How does an antibody hold on to a helical surface where greasy side chains lie right beside charged ones? It has to cover the leucines and phenylalanines while leaving each nearby aspartate and lysine either a partner or access to water. That is the problem posed by our target, the UPF0122 protein MYPE4850 from Malacoplasma penetrans. Every structure and outcome here comes from computation, with no measured affinity behind it.

Here is the target: MKELDLSQISLLIDFYGNLLTDKQLQNLIDYYFNDLSLSEIAANNNVSRTAIHDSIKKSKNELEQFENKLKFIYRFNLRKEIYKQIKDNNLLDQLLETEVEQLWKTK

And here is the starting antibody Fv: VH: QVQLVQSGAEVKKPGSSVKVSCKASGGTFSSYIYSWVRQAPGQGLEYLGEVRVPLNVYNYNKKFKGRVTITADKSTSTAYMELSSLRSEDTAVYYCARHHRLVLMDYFHDYYWGQGTMVTVSS VL: DVVMTQSPLSLPVTLGQPASISCRSSQSLEDFLGDILLNWFQQRPGQSPRRLIYKASNRDSGVPDRFSGSGSGTDFTLKISRVEAEDVGVYYCMQGLGISVTFGQGTKLEIK

Modelled complex:
Amino acid sequence: MKELDLSQISLLIDFYGNLLTDKQLQNLIDYYFNDLSLSEIAANNNVSRTAIHDSIKKSKNELEQFENKLKFIYRFNLRKEIYKQIKDNNLLDQLLETEVEQLWKTK
Amino acid sequence: QVQLVQSGAEVKKPGSSVKVSCKASGGTFSSYIYSWVRQAPGQGLEYLGEVRVPLNVYNYNKKFKGRVTITADKSTSTAYMELSSLRSEDTAVYYCARHHRLVLMDYFHDYYWGQGTMVTVSS
Amino acid sequence: DVVMTQSPLSLPVTLGQPASISCRSSQSLEDFLGDILLNWFQQRPGQSPRRLIYKASNRDSGVPDRFSGSGSGTDFTLKISRVEAEDVGVYYCMQGLGISVTFGQGTKLEIK
């Protein structure tokens, strides 16, 4: 099940992780970054291996759908190129704060 | 003007635990990731893990899973790392570091490091 | 895990001469947006590390222009065009694919 591009799943988590439940998010982190097996995650959560497999698959698909529909990563990458041209560091800091604050708010 | 100030040096016996603090000043504590890295004498840097403060999500180097607990206290702007079941090979300088929540923001923000905390494990 | 391998591990250099440090990763560090997630850190004796280079080739704020980074794929290089006494220390490459982090072994730069 391990996917091809850890940087992609990491960016999806950075932009959309607050739209997942805490359990969904932790299961993704355990699987992709802490290298826990489905069986280990299942044991830690007192559920079946199949339940963890389905949870991870659903969570990944939800993250992908969020980006497909909302395109926050794509749009941020476009704004990043504009931000590189800003010479006023105070203005740049203010703009970047609006980006960070929105992405990490709780649901 | 960001500063990360760590707690003082500690001498510990094998089998005990140590808890190192990292107090952040300047800037917003709850907007960032706080990571822990250690360095044994004469050796390189080794990542222990991190906490993503806003979401209260943590990631641990699997080498240390089960022995490392990383936490944060928003009210005091302080991150903590606790290492249990200490062994002599855990003798090291322990660093905290603050970095941006998004990989894409590396271009715009620096990595900030604490001054380090020497932990010595000996009988 | 992504393995980061530095060479040389020890680098004696004459003042004023160039220095070159190599870092190799066990897999590509290019993310799906085309950014190269490779950092270089400097640790002067008795000090905490300091980031010099991010995304393979971008100098961090306040880093002298005698430092430059290059590379792509799995092969990366940190160059110092003219070594100064203050450059003594250990240099680390670090990969940052998402939230996974690994360091190279370090390269100790010394003045002959």

Numbering runs sequentially along each chain, without an antibody scheme. Antibody residues always carry VH or VL, and unprefixed residues belong to the target.

In the starting model, CDR-H3 spreads over Phe15, Phe76, Leu96 and their neighbours. CDR-H2 reaches Leu25, Ile29 and Trp104, while VH Arg52 pairs with Asp14. CDR-L1 covers Leu11, and CDR-L3 meets Ile29 and Phe33. We compare each mutant with the reference, the best design so far, beginning with this one.

We try VH L55F, and binding to the target drops, per the model. The leucine in CDR-H2 rests against Asn18 and Trp104. With phenylalanine, the complex cannot be placed reliably, so we have no new contacts to inspect. A rigid ring may fit poorly in the leucine's space.

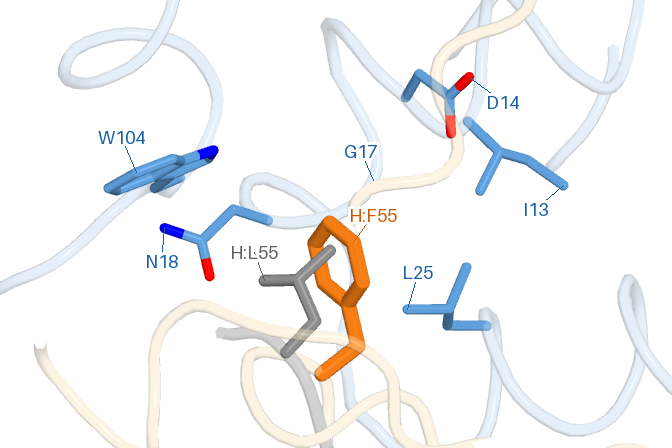
VH L55F is shown with the old side chain in gray, the new one in orange, and target residues including Asn18, Leu25 and Trp104 in blue. Dashes in these pictures mark polar contacts in a single prediction; the text counts only contacts that most of the models share.

On this prediction, VL L37T would make binding stronger. The leucine in CDR-L1 only grazes Ser7, and the threonine has no lasting contact with the target, so direct contacts do not explain the gain. Perhaps the smaller side chain helps the loop settle. This mutant becomes the reference.

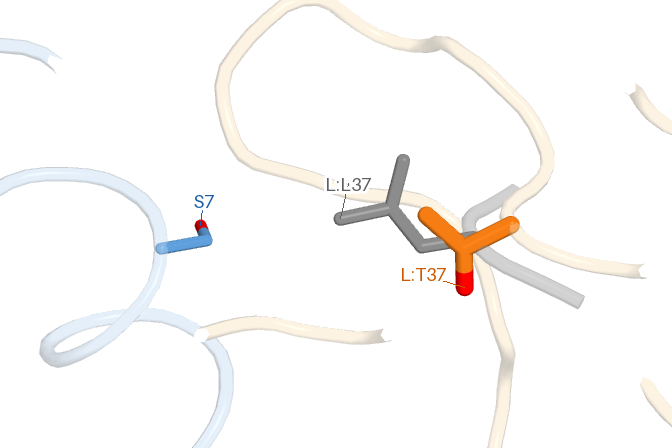
VL L37T is shown beside Ser7.

According to the structural model, VH V103F leaves binding about the same. Valine in CDR-H3 touches Leu11 and Phe76, whereas phenylalanine keeps only Leu11. The antibody shifts, gaining hydrogen bonds elsewhere while VH Pro54 leaves Trp104. These changes may cancel, and we keep valine.

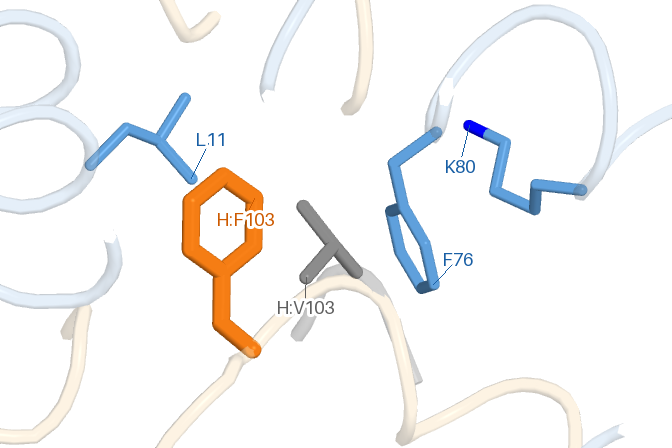
VH V103F is shown with Leu11, Phe76 and Lys80.

For VL S100K, predicted binding is steady. The serine in CDR-L3 has no regular partner, while lysine lies against Leu6 and forms a salt bridge with Asp35. But the complex rearranges, and VH Val103 and VL Phe32 both come off Leu11. That loss plausibly offsets the new charge pair, and the reference stands.

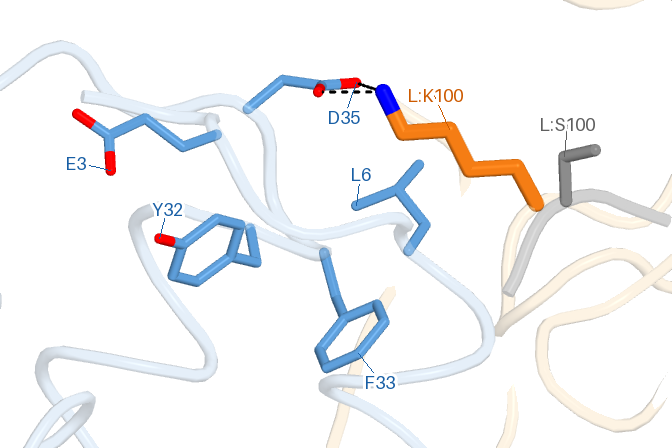
VL S100K is shown with Leu6, Phe33 and Asp35.

Given VL D31V, the mutant is expected to fall far short of the reference in binding. The aspartate in CDR-L1 merely brushes Ser7, yet valine leaves the model without a dependable arrangement of the complex. So faint a contact cannot explain the loss, and the aspartate may instead support the loop's shape.

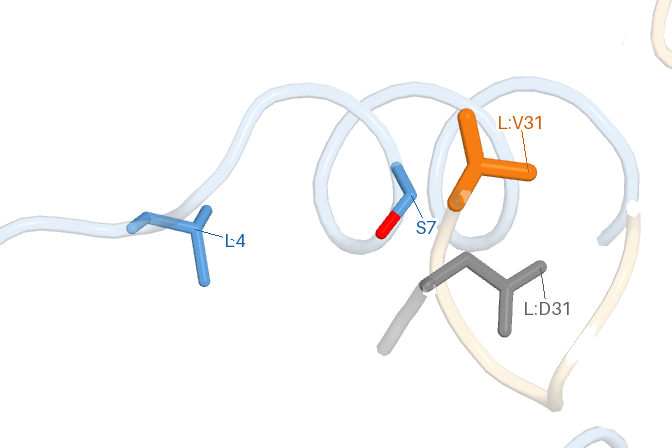
VL D31V is shown near Leu4 and Ser7.

We try VH P54F, and modelled binding rises slightly. Proline in CDR-H2 sits against Trp104, and phenylalanine keeps that contact while also reaching Asp14. The ring probably covers a little more surface, in keeping with the small gain. We carry it forward alongside VL L37T.

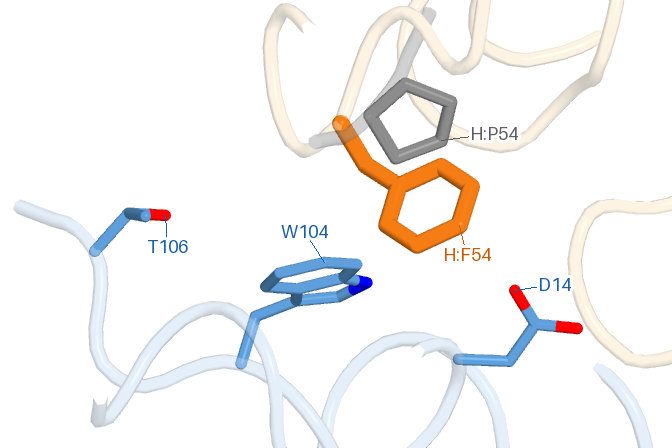
VH P54F is shown with Asp14, Trp104 and Thr106.

On this prediction, VH S31N would make binding essentially no different. Serine in CDR-H1 skims Val100, and asparagine skims Val100 and Gln102. Elsewhere, VH Thr28 gains a hydrogen bond to Gln102, while VH Lys62 loses its salt bridge to Asp35. It looks like an even trade, and serine stays.

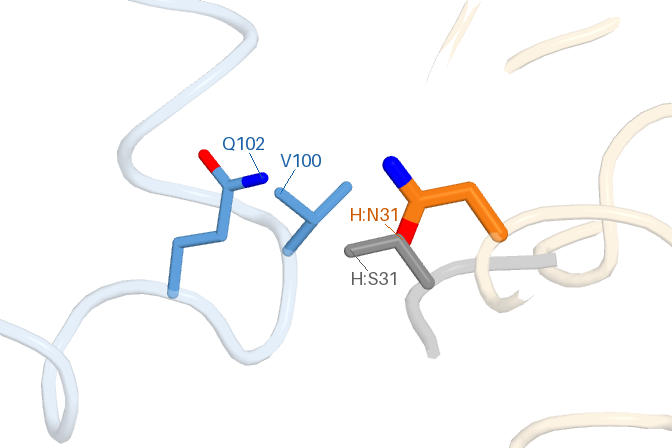
VH S31N is shown beside Val100 and Gln102.

According to the structural model, VH V57Q decreases binding. Both side chains lie against Leu25 and Ile29, so the partners are the same but the chemistry differs. Glutamine brings an amide to hydrocarbon side chains that cannot hydrogen bond with it, which is a likely cost. The neighbouring VH Tyr58 also loses its backbone hydrogen bond to Asn34.

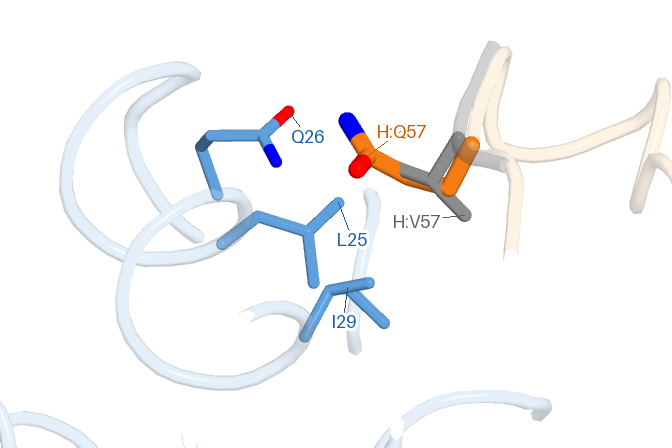
VH V57Q is shown with Leu25, Gln26 and Ile29.

For VL F32S, computed binding is much lower. The phenylalanine in CDR-L1 covers Ser7, Gln8 and Leu11. Serine retains the backbone hydrogen bond to Ser7, but its packing shrinks to Gln8. Because that bond survives, we can infer that the ring itself matters, probably by shielding Leu11 from water.

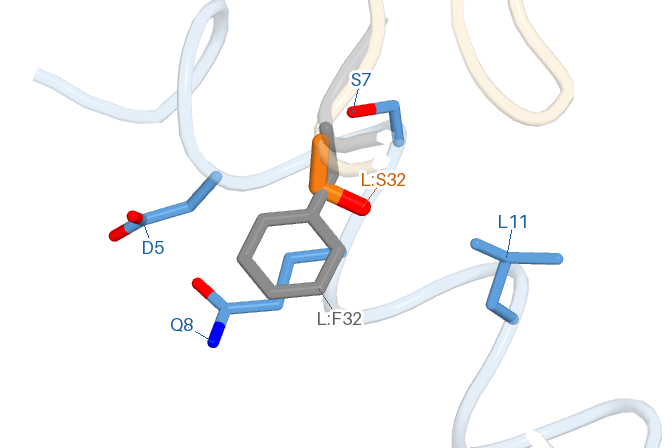
VL F32S is shown with Ser7, Gln8 and Leu11.

Given VH L102Y, we expect binding to fall short of the reference. Leucine in CDR-H3 nestles against Asp14 and Phe15. Tyrosine meets Leu11 instead, and the antibody moves, bringing VH Ser31 onto Trp104. The larger ring seems unable to take the leucine's seat, and the new contacts apparently do not compensate.

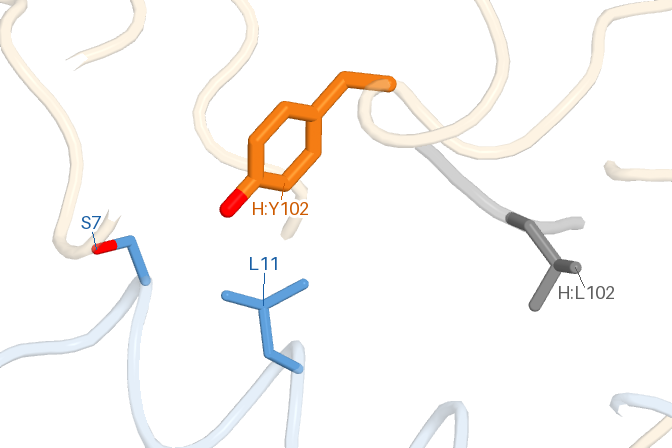
VH L102Y is shown near Ser7 and Leu11, with the old antibody superimposed on the new pose.

We try VL D60A, and binding rises, per the model. Neither side chain at this CDR-L2 position holds a contact with the target. Elsewhere, VL Lys55 is no longer close to the like-charged Lys80, and VH Phe54 exchanges Asp14 for Asn18. Relief of that repulsion could contribute, although the link is indirect. This mutant is our new reference.

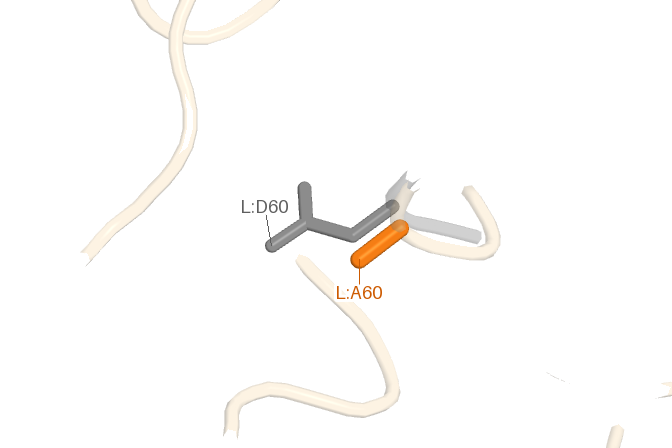
VL D60A is shown with no target residue close enough to draw.

On this prediction, VH L102M would make binding weaker. In the current reference, leucine touches Asp14, Phe15 and Val100. Methionine keeps Phe15 but otherwise turns to Phe76 and Leu103, and VH Arg52 loses its salt bridge to Asp14. Tyrosine also gives up the Asp14 contact, which suggests that leucine's compact, branched shape suits this spot.

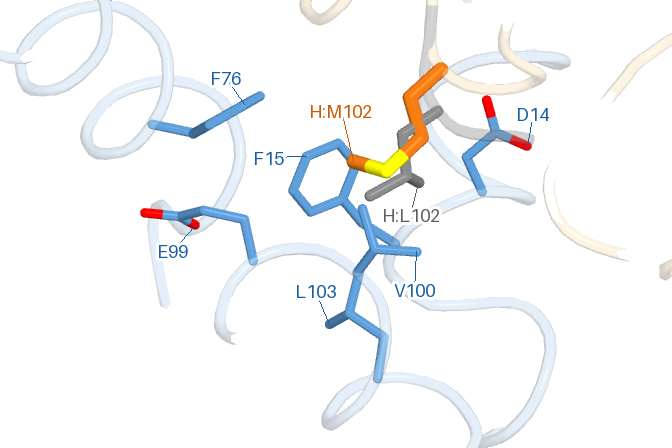
VH L102M is shown with Asp14, Phe15, Phe76, Val100 and Leu103.

According to the structural model, VL I99M increases binding. Isoleucine in CDR-L3 now contacts only Phe33, while methionine reaches Ser10, Ile13, Ile29 and Phe33. Its longer, flexible chain appears to fill a largely hydrophobic recess, with no accompanying change in contacts elsewhere. The substitution joins the reference.

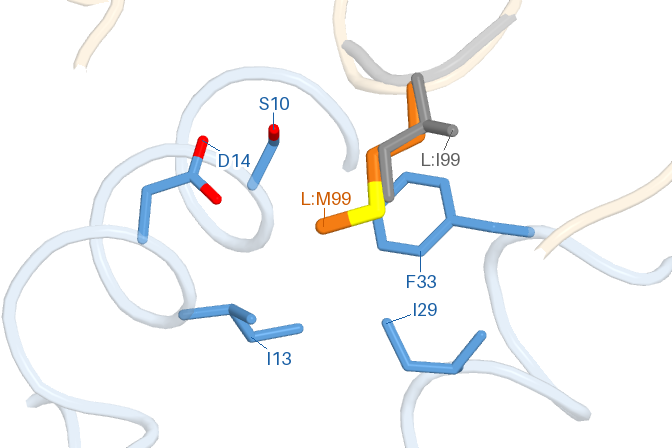
VL I99M is shown with Ser10, Ile13, Ile29 and Phe33.

For VL M99Y, predicted binding is far lower. Tyrosine keeps all of methionine's partners and even adds a hydrogen bond to Asp14. However, the antibody shifts, VH Arg101 and VH Leu102 lose their hold on Asp14, and VH Phe54 leaves Asn18. The stiff ring probably makes room for itself at the expense of the VH loops, so methionine stays.

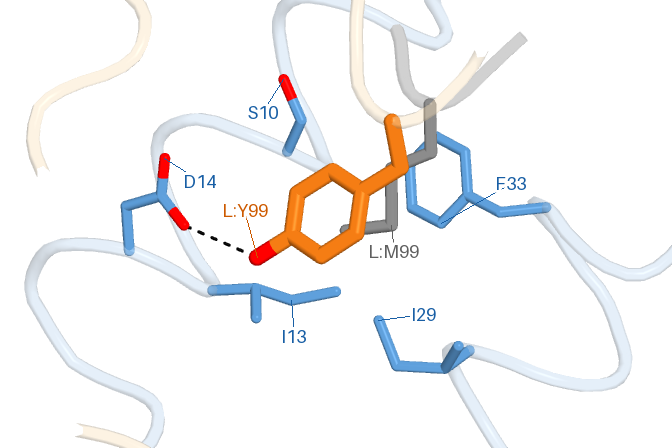
VL M99Y is shown with Ile13, Asp14, Ile29 and Phe33.

Given VH N59Q, the mutant is expected to roughly equal the reference in binding. Asparagine in CDR-H2 lies at the fringe of Ile29, Phe33 and Asn34. Glutamine, longer by a methylene, settles against Phe33. That closer contact seems to add too little to matter, and we do not carry it forward.

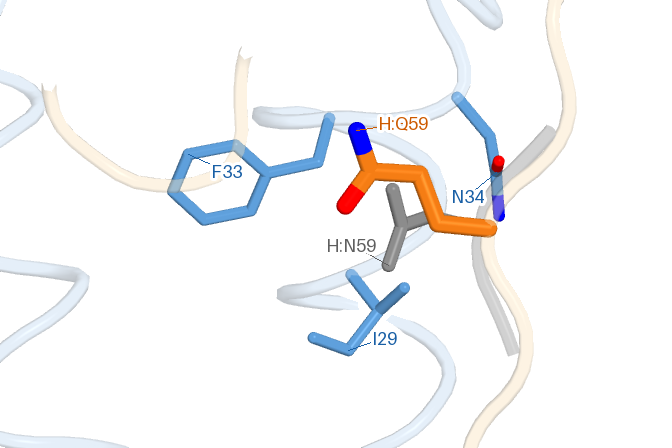
VH N59Q is shown with Ile29, Phe33 and Asn34.

We try VL L33W, and modelled binding drops sharply. Leucine in CDR-L1 touches Leu11 and Ile73, and tryptophan extends this to Tyr74 and Asn77. Meanwhile, VH Leu104 loses Asn77, VH Met105 loses Glu99, and the salt bridge from VH Lys62 to Asp35 opens. The bulky indole may be competing with CDR-H3 for the same surface.

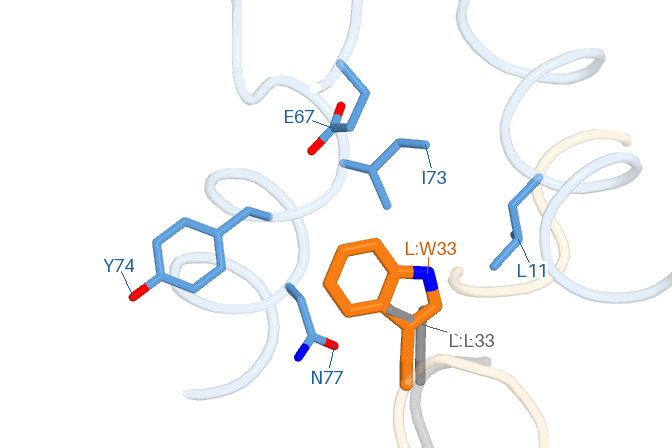
VL L33W is shown with Leu11, Ile73, Tyr74 and Asn77.

On this prediction, VH Y107E would make binding weaker. Tyrosine in CDR-H3 lies along Lys80 and Lys84, and glutamate keeps those contacts while forming salt bridges to them. That sounds attractive, but charged groups must shed water to pair, and a ring can cover the hydrocarbon stems of lysines well. Packing lost elsewhere, including VH Leu102 against Asp14, may also contribute.

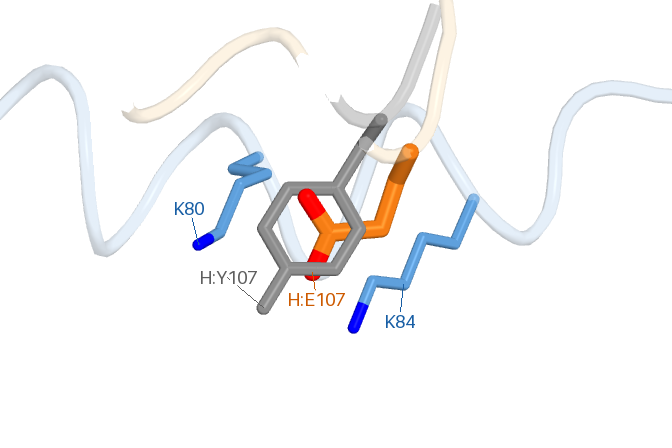
VH Y107E is shown with Lys80 and Lys84.

According to the structural model, VH N56K leaves binding largely unaffected. Asparagine in CDR-H2 has no persistent partner, and lysine only just reaches Gln26. CDR-H1 gains hydrogen bonds to Glu101, while VH Val103 and VL Phe32 lose Leu11. These changes appear to balance, and the reference is unchanged.

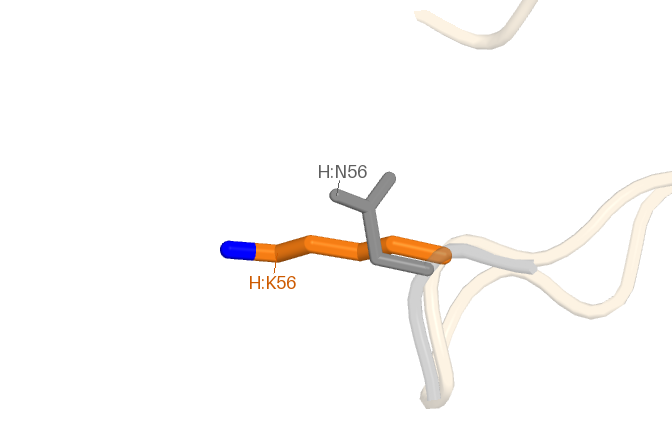
VH N56K is shown with no target residue near enough to include.

For VH Y58L, computed binding is lower. Both residues hydrogen bond to Asn34 through the backbone, so the local contact does not explain the difference. The salt bridge from VH Lys62 to Asp35 disappears, and one possibility is that the tyrosine helps position this stretch of the antibody. We keep tyrosine.

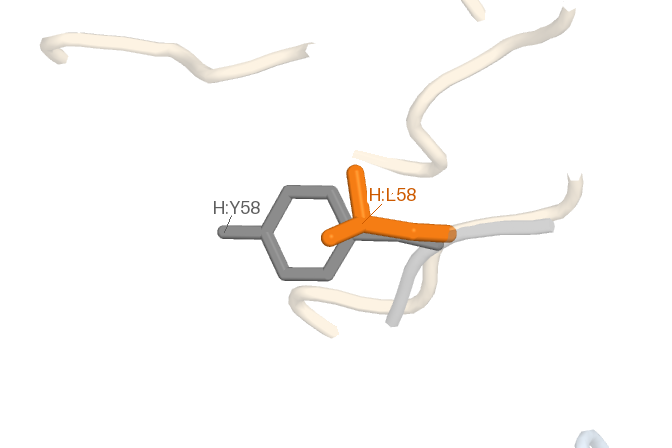
VH Y58L is shown without any target residue in drawing range.

The best design overall therefore combines VH P54F with VL L37T, VL D60A and VL I99M. It is predicted to bind far better than the starting antibody, and its interface is modelled with confidence.

Here is its sequence: VH: QVQLVQSGAEVKKPGSSVKVSCKASGGTFSSYIYSWVRQAPGQGLEYLGEVRVFLNVYNYNKKFKGRVTITADKSTSTAYMELSSLRSEDTAVYYCARHHRLVLMDYFHDYYWGQGTMVTVSS VL: DVVMTQSPLSLPVTLGQPASISCRSSQSLEDFLGDITLNWFQQRPGQSPRRLIYKASNRASGVPDRFSGSGSGTDFTLKISRVEAEDVGVYYCMQGLGMSVTFGQGTKLEIK

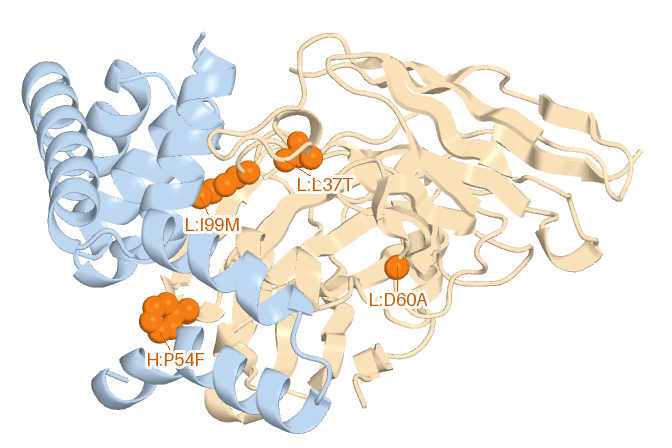
The whole final complex is shown with the target in pale blue, the antibody in pale orange, and the side chains that differ from the start as orange spheres.

So what does this target want from a binder? The predictions favor hydrophobic side chains of well-matched size. In VL, that means an aromatic VL Phe32 and a moderately sized VL Leu33 over Leu11, with flexible VL Met99 among Ile13, Ile29 and Phe33. In CDR-H2, it means aliphatic VH Leu55 and VH Val57 around Leu25, with a slight preference for a ring at VH Phe54, which ends up against Asn18. In CDR-H3, it means branched VH Leu102 against Asp14 and Phe15, and aromatic VH Tyr107 along Lys80 and Lys84. VH Leu104, VH Met105 and VH Phe108 complete the cover around Phe76, Lys80 and Leu96, although no substitution tests them.

Polar contacts frame this packing. VH Arg52 pairs with Asp14, VH Lys62 pairs with Asp35, and the backbones of VH Tyr58 and VH Tyr60 hydrogen bond to Asn34. Where there is little or no direct contact, the predictions favor VL Thr37 and VL Ala60, and keeping VL Asp31.

They argue against larger rings at VH positions 55 and 102 and VL positions 33 and 99, against trading VH Val57 or VL Phe32 for a polar side chain, and against removing the ring of VH Tyr58 or VH Tyr107. A new salt bridge or hydrogen bond does not by itself secure a predicted gain. What the models favor on this surface is a side chain that fills the available space and lets the neighbouring loops keep their contacts.